The target is a domain from the polyketide cyclase / dehydrase and lipid transport family, and the binder is a 75-residue minibinder made mostly of helices.

Target sequence: MKDSRIDVVDETFVDAPPAVIRERVGDEAWAQQVWPHVRREVVRDRGVKGIRWAVTGQVSGEMEVWIEPWWDGAIVHHYLRGHRQPGAPRDVATRHTLRWKRAVHGLKDGLEGNSL

Starting binder: SVPLSPADREALRRALRSIVENGFDGTAAGRAALPASVLRLPPRARLAFKEQLRRNRDFGPAGIRRLAEDWLRAN

The predicted pose of the binder on its target:
């Protein structure tokens, strides 16, 4: 059984304005730290609603950060969908999820003023 | 932290019971209902719930229900 399909989905509440969140997730240095395992090409810049990328590298497919206004802040949606590529770790989806969760929780804590 | 008045605590308890009974899902309708019920809370109760959301690391379909259940158990 050879299943290369990747389907990562996450949602995180961030108590900050959508525009501030958008500025942070669109920062190239931040994005490079979060996703060093793929090359990203912007296929749709939705402004304050987020960004959709085509990705290549360890995973070939599509990736998005969608910022849904909610309450005083936003629900930050993230997905990575595609296929694990030859030479990539078998656990690339788990590694991607952990990188994303660390990054978005760090972003959340910084914007909300929380201590860890 | 500042304790809620009995009236504010009861208002929060009612809102959280509604979350437990109606569930929380990824649909816009479910999320829209949650903001409406929370926005009607007295200011201190609303802030108390927001602080719970700020601490929450698991914001999936079950995460908000678990948050509500945990609060109701403790209060």
């Amino acid at each position: 059984m050879k299943d290369s399909r990747i389907d990562v989905v996450d949602e995180t509440f961030v108590d900050a304005p959508p525009a501030v969140i958008r500025e942070r997730v669109g920062d190239e240095a931040w994005a490079q730290q979060v996703w060093p395992h793929v090359r990203r090409e912007v296929v749709r810049d939705r402004g304050v609603k987020g960004i959709r990328w085509a990705v290549t590298g360890q995973v070939s497919g599509e990736m998005e950060v969608w910022i849904e206004p909610w309450w005083d802040g936003a629900i930050v949606h993230h997905y990575l969908r595609g296929h694990r590529q030859p030479g990539a770790p078998r656990d690339v989806a788990t590694r991607h999820t952990l990188r994303w969760k660390r990054a978005v929780h760090g972003l959340k804590d910084g914007l909300e003023g929380n201590s860890l | 932290s500042v304790p809620l008045s009995p009236a504010d605590r009861e208002a929060l308890r009612r809102a959280l019971r509604s979350i437990v009974e109606n569930g929380f899902d990824g649909t816009a309708a479910g999320r829209a209902a949650l903001p409406a019920s929370v926005l009607r809370l007295p200011p201190r109760a609303r802030l108390a719930f927001k602080e719970q959301l700020r601490r929450n690391r698991d914001f999936g379909p079950a995460g908000i229900r678990r948050l509500a259940e945990d609060w109701l158990r403790a209060n």

The starting design lays helices 2 and 3, and the loop after helix 3, across the target. At the centre, binder Leu34, Pro35, Val38, Phe49 and Leu53 pack around target Trp70 and Trp71. Binder Phe59 reaches a neighbouring pocket lined by target Glu11, Thr12, Phe13, Trp70 and Ile75. Charged pairs ring this greasy core: binder Arg31 with target Glu68, Lys50 with Asp15 and Asp72, Arg54 with Asp15, and Arg57 with Asp109.

Structures and outcomes alike are computed: a model's judgement of each predicted interface, not a laboratory assay, settles every result. Each variant is compared with the parent, the best design so far.

## p.Lys50Asn/p.Leu53Arg/p.Arg57Lys

Lys50 and Leu53 sit on helix 3, Arg57 in the loop beyond. In the parent, Lys50 bridges target Asp15 and Asp72, Leu53 packs on Phe13, Trp70 and Trp71, and Arg57 pairs with Asp109. This triple swap is worth a look, because it is predicted to impair binding to the target badly. The parent stays. The model finds no dependable placement, so there are no new contacts to read. Losing a positive charge at 50 and putting one among aromatic rings at 53 are plausible causes, though the swaps aren't separated.

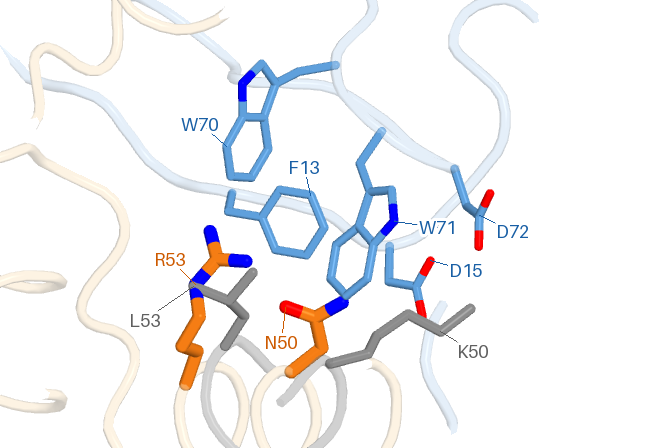
Close-up of p.Lys50Asn and p.Leu53Arg laid onto the parent's pose, with old side chains gray, new ones orange and target residues, including Trp70, Trp71 and Asp72, blue. Throughout, dashed lines are the polar contacts of just the one model drawn; the text counts only contacts that most of the models share.

## p.Lys50Met

Here Lys50 changes alone, from a charged side chain to an uncharged one of similar length. In the parent it bridges target Asp15 and Asp72 and lies on Trp71. Should p.Lys50Met be adopted, the target is predicted to be held far more weakly, so the parent stays. Again no reliable pose emerges. Methionine can still offer greasy contact but cannot pair with two acids, which probably explains the loss.

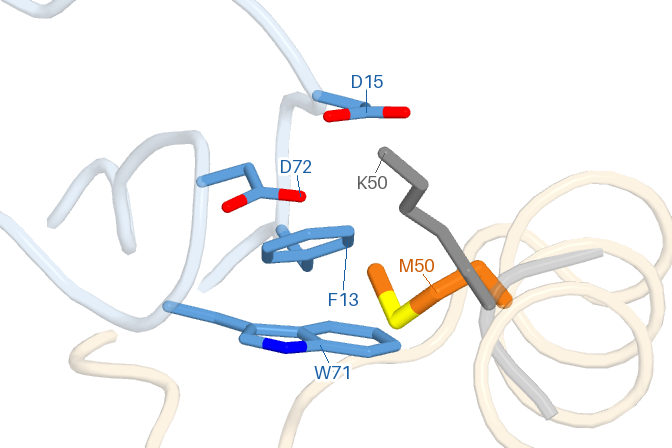
Close-up of p.Lys50Met laid onto the parent's pose, beside target Asp15, Trp71 and Asp72.

## p.Asn22Asp/p.Val38Ile

Asn22, on helix 1, has no steady target contact; Val38, on helix 2, packs on target Trp71. Tagged p.Asn22Asp/p.Val38Ile, the binder is now predicted to bind the target more readily, a plain gain, and becomes the parent. Ile38 still packs on Trp71, and binder Asp58, itself unchanged, gains a salt bridge with target Lys101. Isoleucine's extra bulk may suit the tryptophan, but the pair was tried together, so neither swap can claim the credit.

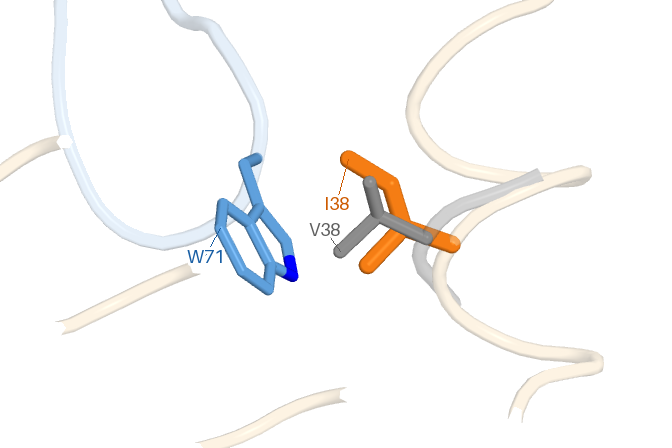
Close-up of p.Val38Ile beside target Trp71.

## p.Glu21Arg/p.Arg54His

Glu21, on helix 1, has no steady target contact. Arg54, on helix 3, is busy: it bridges target Asp15, packs on Glu112, and bonds to that residue's backbone through its side chain and to Lys108 through its own backbone. Introducing both swaps is predicted to lower binding to the target severely. The parent stays, and the variant has no trustworthy pose. Histidine is shorter and less reliably charged than arginine, a possible reason, but the swap at 21 clouds the reading.

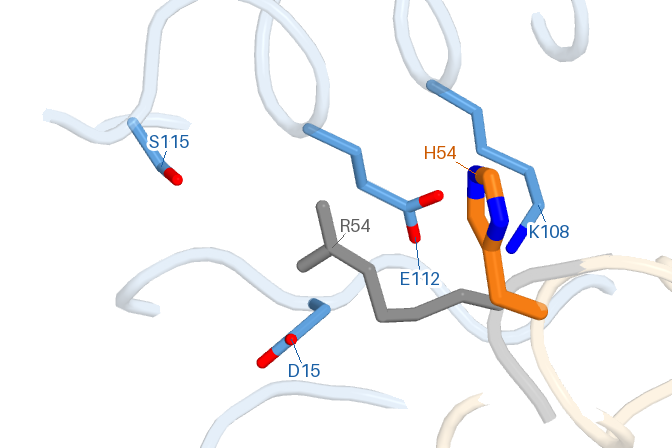
Close-up of p.Arg54His laid onto the parent's pose, near target Asp15, Lys108 and Glu112.

## p.Ala74Arg

Ala74 lies near the end of helix 4, without a steady target contact. p.Ala74Arg is worth a look, because it isn't predicted to move binding to the target noticeably. The parent stays. Arg74 finds no steady partner either, and binder Arg46 stops packing on target Trp71, apparently at little cost. A swap this far from the interface has little to act on.

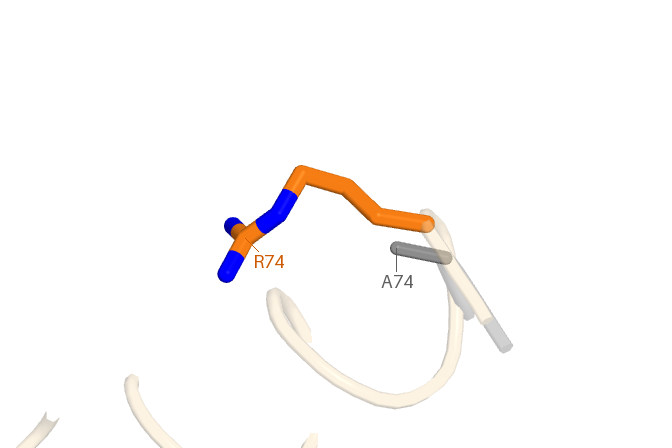
Close-up of p.Ala74Arg, with no target residue near enough to be drawn.

## p.Arg54His

This swap now stands alone, replacing the arginine that bridges target Asp15 and holds Glu112. Should p.Arg54His be adopted, the target is predicted to be held much more weakly. The parent stays, and once more the model offers no dependable pose. In this parent, then, the histidine is enough to cause the predicted loss, probably because a dependable positive charge disappears beside two acids.

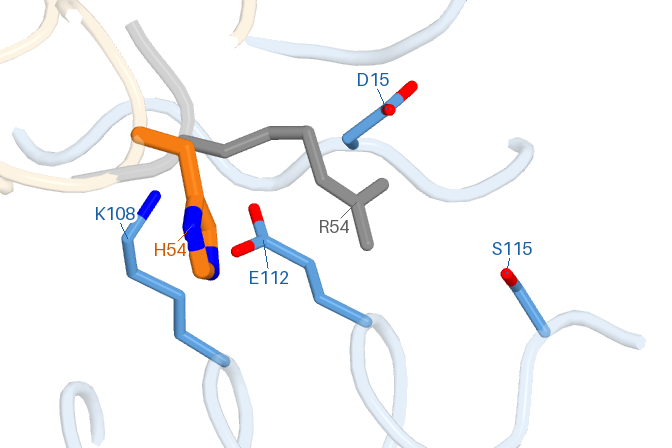
Close-up of p.Arg54His laid onto the parent's pose, near target Asp15, Lys108 and Glu112.

## p.Arg44Ala/p.Arg54His/p.Ala62Glu

The same histidine returns with two companions: Arg44, on helix 3, and Ala62, on helix 4, neither in steady contact with the target. Tagged with all three swaps, the binder is now predicted to bind the target far more readily, and it becomes the parent. His54 hydrogen-bonds to target Asp15 and packs on Asp15 and Glu112. Binder Lys50 now also packs on Asp72, and Leu53's backbone bonds to Lys108. Against that, Arg46 leaves Trp71, Asp58 loses its bridge to Lys101, and Arg57 sits near the like-charged Lys108. The companions evidently change how His54 is tolerated, but the contacts don't show how, or which one matters.

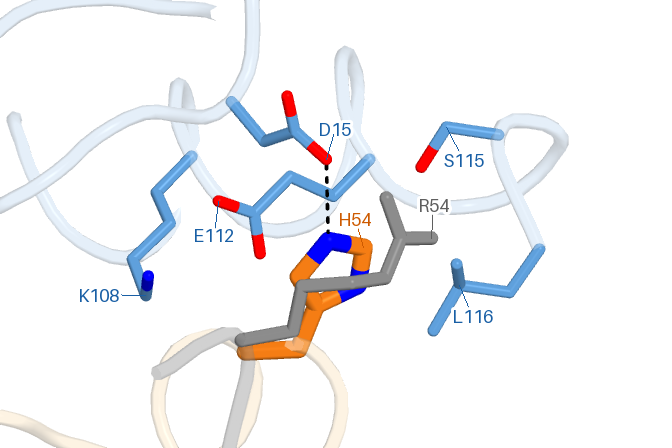
Close-up of p.Arg54His in the triple variant, near target Asp15, Lys108, Glu112 and Leu116.

## p.Ile38Arg/p.Phe59Leu

Ile38 packs on target Trp71 from helix 2. Phe59, in the loop, fills the pocket of Glu11, Thr12, Phe13, Trp70 and Ile75, and its backbone bonds to that of Glu11. Introducing both swaps is predicted to lower binding to the target drastically, so the parent stays. No reliable pose remains to inspect. A charge at a greasy position and a lost aromatic ring could each hurt; the pair cannot say which does.

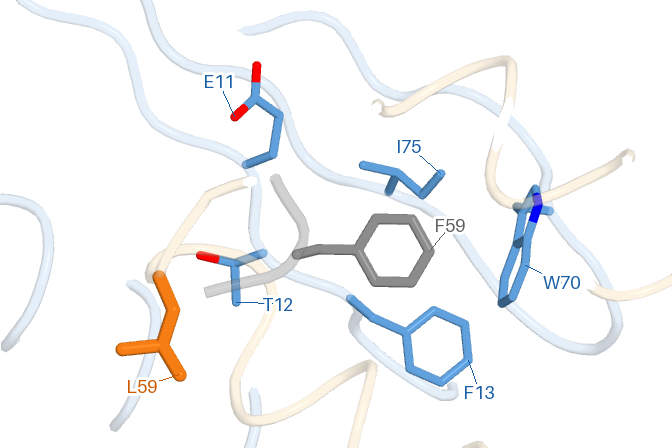
Close-up of p.Phe59Leu laid onto the parent's pose, among target Phe13, Trp70 and Ile75.

## p.Arg31Gly/p.Leu34Trp/p.Phe59Tyr

Arg31 and Leu34 share helix 2. Arg31 bridges target Glu68 and packs on Ile75, Leu34 packs on Trp70, and Phe59 fills its pocket. The triple swap is worth a look, because it is predicted to impair binding to the target severely. The parent stays, with no dependable pose for the variant. Glycine gives up Arg31's charge and all its side-chain contacts, a likely contributor, but blame can't be divided among the three.

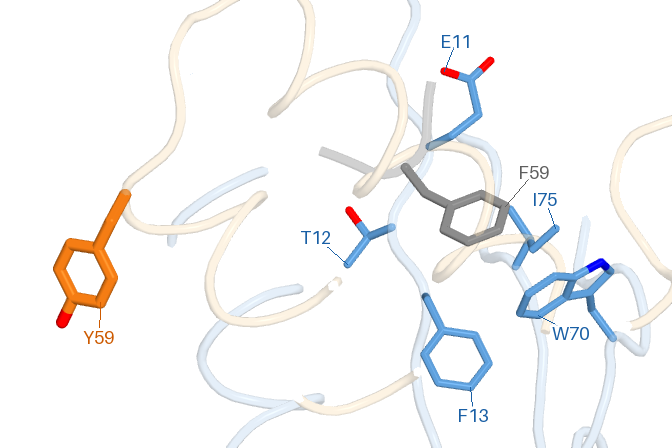
Close-up of p.Phe59Tyr laid onto the parent's pose, among target Phe13, Trp70 and Ile75.

## p.Leu34Val/p.Phe59Met

Both positions meet target Trp70: Leu34 from helix 2, Phe59 from the loop. Should this pair be adopted, the target is predicted to be held far more weakly, and the parent stays. The variant's placement is too uncertain to read. Valine is smaller than leucine and methionine has no ring, so both swaps may thin the packing around Trp70.

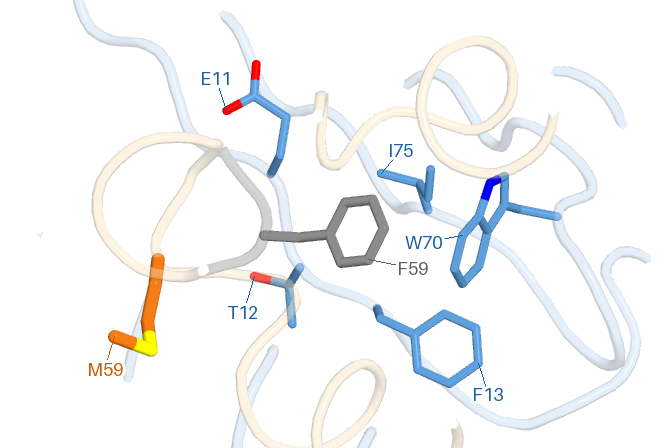
Close-up of p.Phe59Met laid onto the parent's pose, among target Phe13, Trp70 and Ile75.

## p.Pro35Gln

Pro35, on helix 2, packs on target Trp70 and makes no hydrogen bond to the target. Tagged p.Pro35Gln, the binder is now predicted to bind the target far more readily, and this single swap makes the new parent. Gln35 packs on both Trp70 and Trp71, and its side chain hydrogen-bonds to the backbone of Trp71. Binder Arg46 also returns to Trp71. Glutamine can cover a ring and offer a polar group at once, which probably suits this spot.

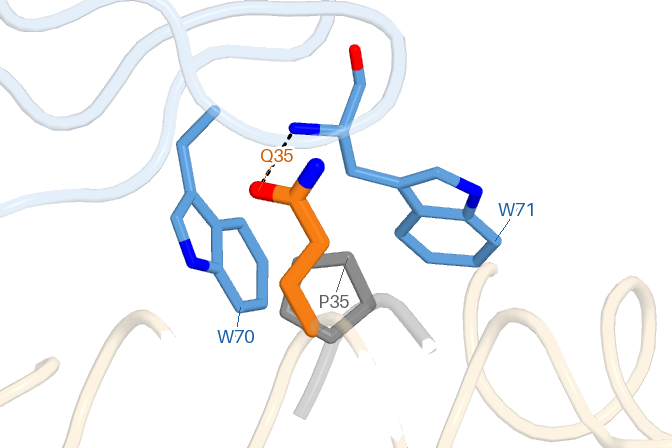
Close-up of p.Pro35Gln beside target Trp70 and Trp71.

## p.Lys50His/p.Phe59Trp

Lys50 bridges target Asp15 and Asp72 and packs on Trp71; Phe59 sits in its pocket. Introducing histidine and tryptophan here is predicted to lower binding to the target sharply. The parent stays, and no trustworthy pose appears. Histidine is shorter than lysine and often uncharged, while tryptophan is bulkier than phenylalanine. Either could be at fault.

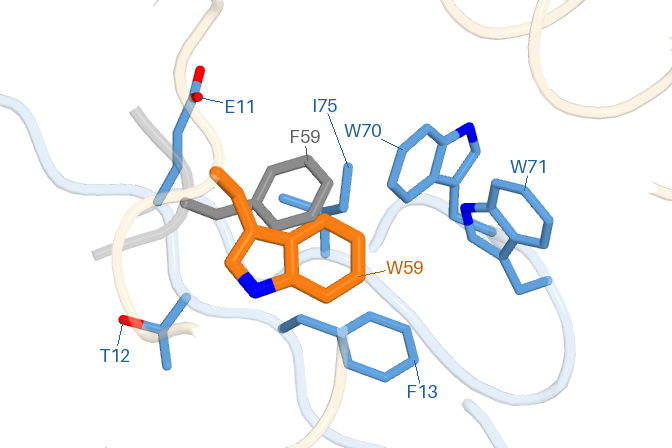
Close-up of p.Phe59Trp among target Phe13, Trp70, Trp71 and Ile75.

## p.Lys50Tyr/p.Glu51Lys/p.Leu53Ile

These three positions lie close together on helix 3. Lys50 bridges the two aspartates, Glu51 packs on target Leu116, and Leu53 packs on Phe13, Trp70 and Trp71. The triple swap is worth a look, because it is predicted to impair binding to the target heavily. The parent stays, and the model commits to no pose. Tyrosine cannot replace lysine's positive charge, a likely part of the problem, though the other swaps may share it.

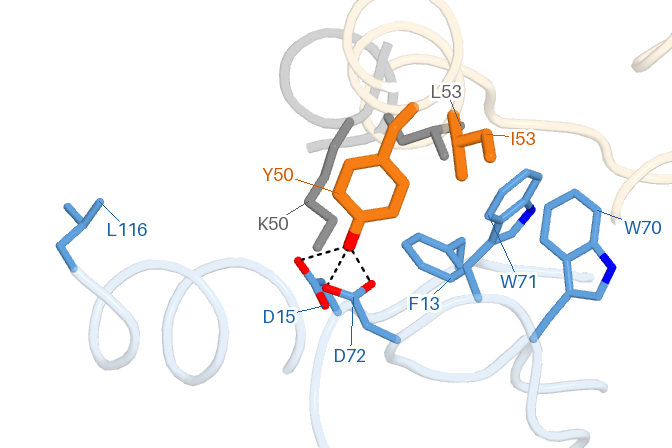
Close-up of p.Lys50Tyr and p.Leu53Ile near target Phe13, Asp15, Trp70, Trp71 and Asp72.

## p.Leu53Val

Leu53 packs on target Phe13, Trp70 and Trp71, while its backbone bonds to Lys108. Should p.Leu53Val be adopted, the target is predicted to be held far more weakly, so the parent stays. This time the contacts can be read. Val53 keeps only Phe13, and binder Lys50 no longer packs on Asp15 or Asp72. His54's backbone takes up a bond to Lys108. The shorter side chain probably fails to cover the two tryptophans.

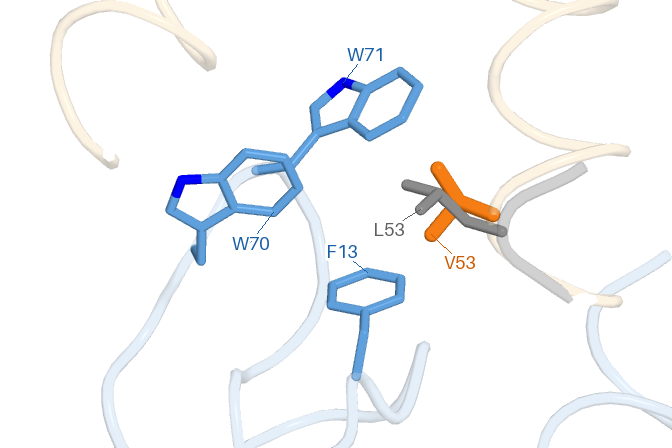
Close-up of p.Leu53Val near target Phe13, Trp70 and Trp71.

## p.Leu34Phe/p.Gln35Leu/p.Lys50Leu

Leu34 packs on target Trp70, Gln35 covers both tryptophans and bonds to the backbone of Trp71, and Lys50 bridges Asp15 and Asp72. Tagged with these three greasy replacements, the binder is now predicted to bind the target far less readily. The parent stays, and the pose is unreliable. Leucine at 50 strands two acids without their positive partner, a probable cause, but the trio isn't separated.

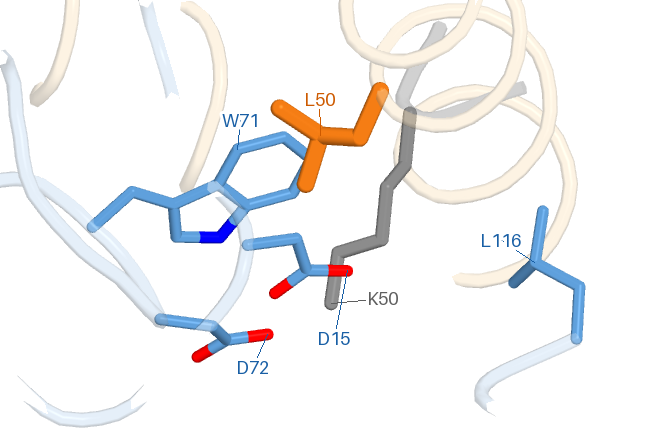
Close-up of p.Lys50Leu laid onto the parent's pose, near target Asp15, Trp71 and Asp72.

## p.Gln35Arg/p.Ile38Val

Both residues pack on target Trp70 and Trp71 from helix 2, and Gln35 also bonds to the backbone of Trp71. Introducing this pair is predicted to leave binding to the target about as it was, so the parent stays. Arg35 still covers both tryptophans but loses the hydrogen bond. Val38 keeps only Trp71, and binder Leu53 drops its contact with Trp70. Arginine's long side chain may preserve enough packing to make up for these losses.

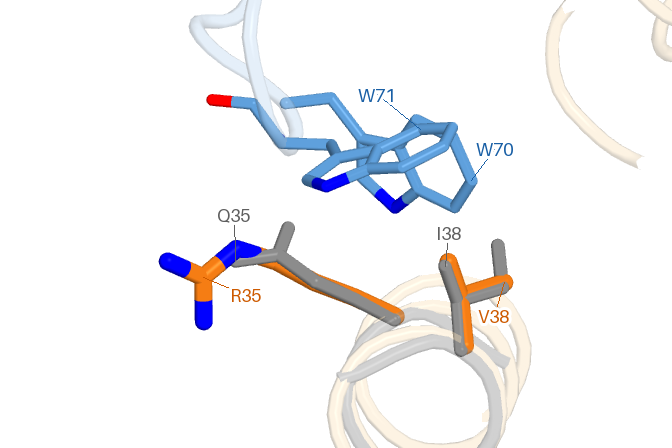
Close-up of p.Gln35Arg and p.Ile38Val beside target Trp70 and Trp71.

## p.Phe59Tyr

Phe59 changes alone, by a single added hydroxyl. In the parent it packs on target Glu11, Thr12, Phe13, Trp70 and Ile75. p.Phe59Tyr is worth a look, because it is predicted to impair binding to the target greatly. The parent stays. Tyr59 keeps the backbone bond to Glu11 and gains a hydrogen bond to Lys108, but loses Trp70. Gln35 also loses Trp70 and its bond to Trp71. A polar group probably sits poorly in this greasy pocket, and one new bond doesn't compensate.

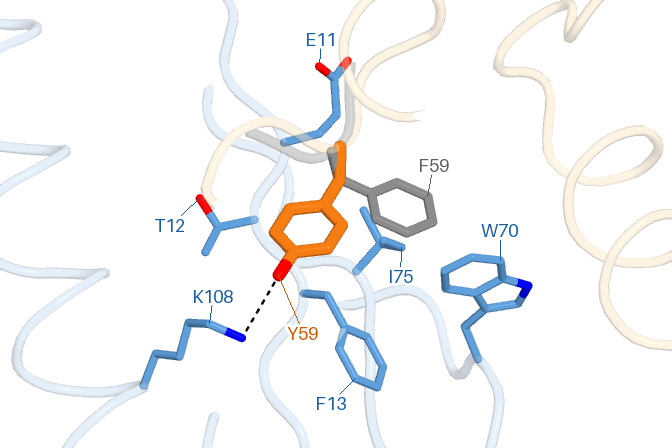
Close-up of p.Phe59Tyr among target Phe13, Trp70, Ile75 and Lys108.

## The best design

The overall best is the parent that p.Pro35Gln created. It also carries p.Asn22Asp, p.Val38Ile, p.Arg44Ala, p.Arg54His and p.Ala62Glu, and its predicted binding is far better than the starting design's.

Final binder: SVPLSPADREALRRALRSIVEDGFDGTAAGRAALQASILRLPPAARLAFKEQLHRNRDFGPEGIRRLAEDWLRAN

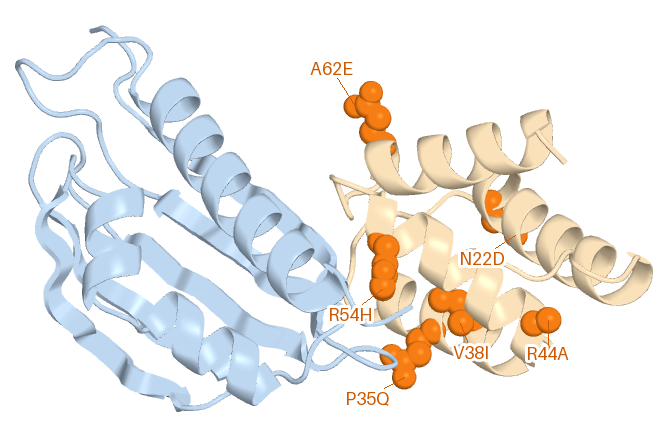
The whole final complex, with the target pale blue, the binder pale orange and the side chains that differ from the start shown as orange spheres.

## What this target wants

The predictions favor a greasy, well-fitted centre with charge at its edge. Position 59 wants phenylalanine: tyrosine fails alone, and leucine, methionine and tryptophan fail in company. Position 53 wants leucine, since even valine gives up the tryptophans. Position 50 wants lysine, facing Asp15 and Asp72; methionine fails alone, and no other replacement succeeds in combination.

On helix 2, position 35 favors a side chain that covers the tryptophans and carries a polar group. Glutamine does this best, and arginine seems tolerable. Position 38 accepts valine or isoleucine, while arginine there is suspect. Leucine at 34 and arginine at 31 are best kept, though their replacements were only tried in groups.

Position 54 depends on its surroundings: histidine fails alone, yet belongs to the best design alongside alanine at 44 and glutamate at 62. Above all, avoid removing the positive charge at 50, trimming leucine 53 or adding polarity at 59.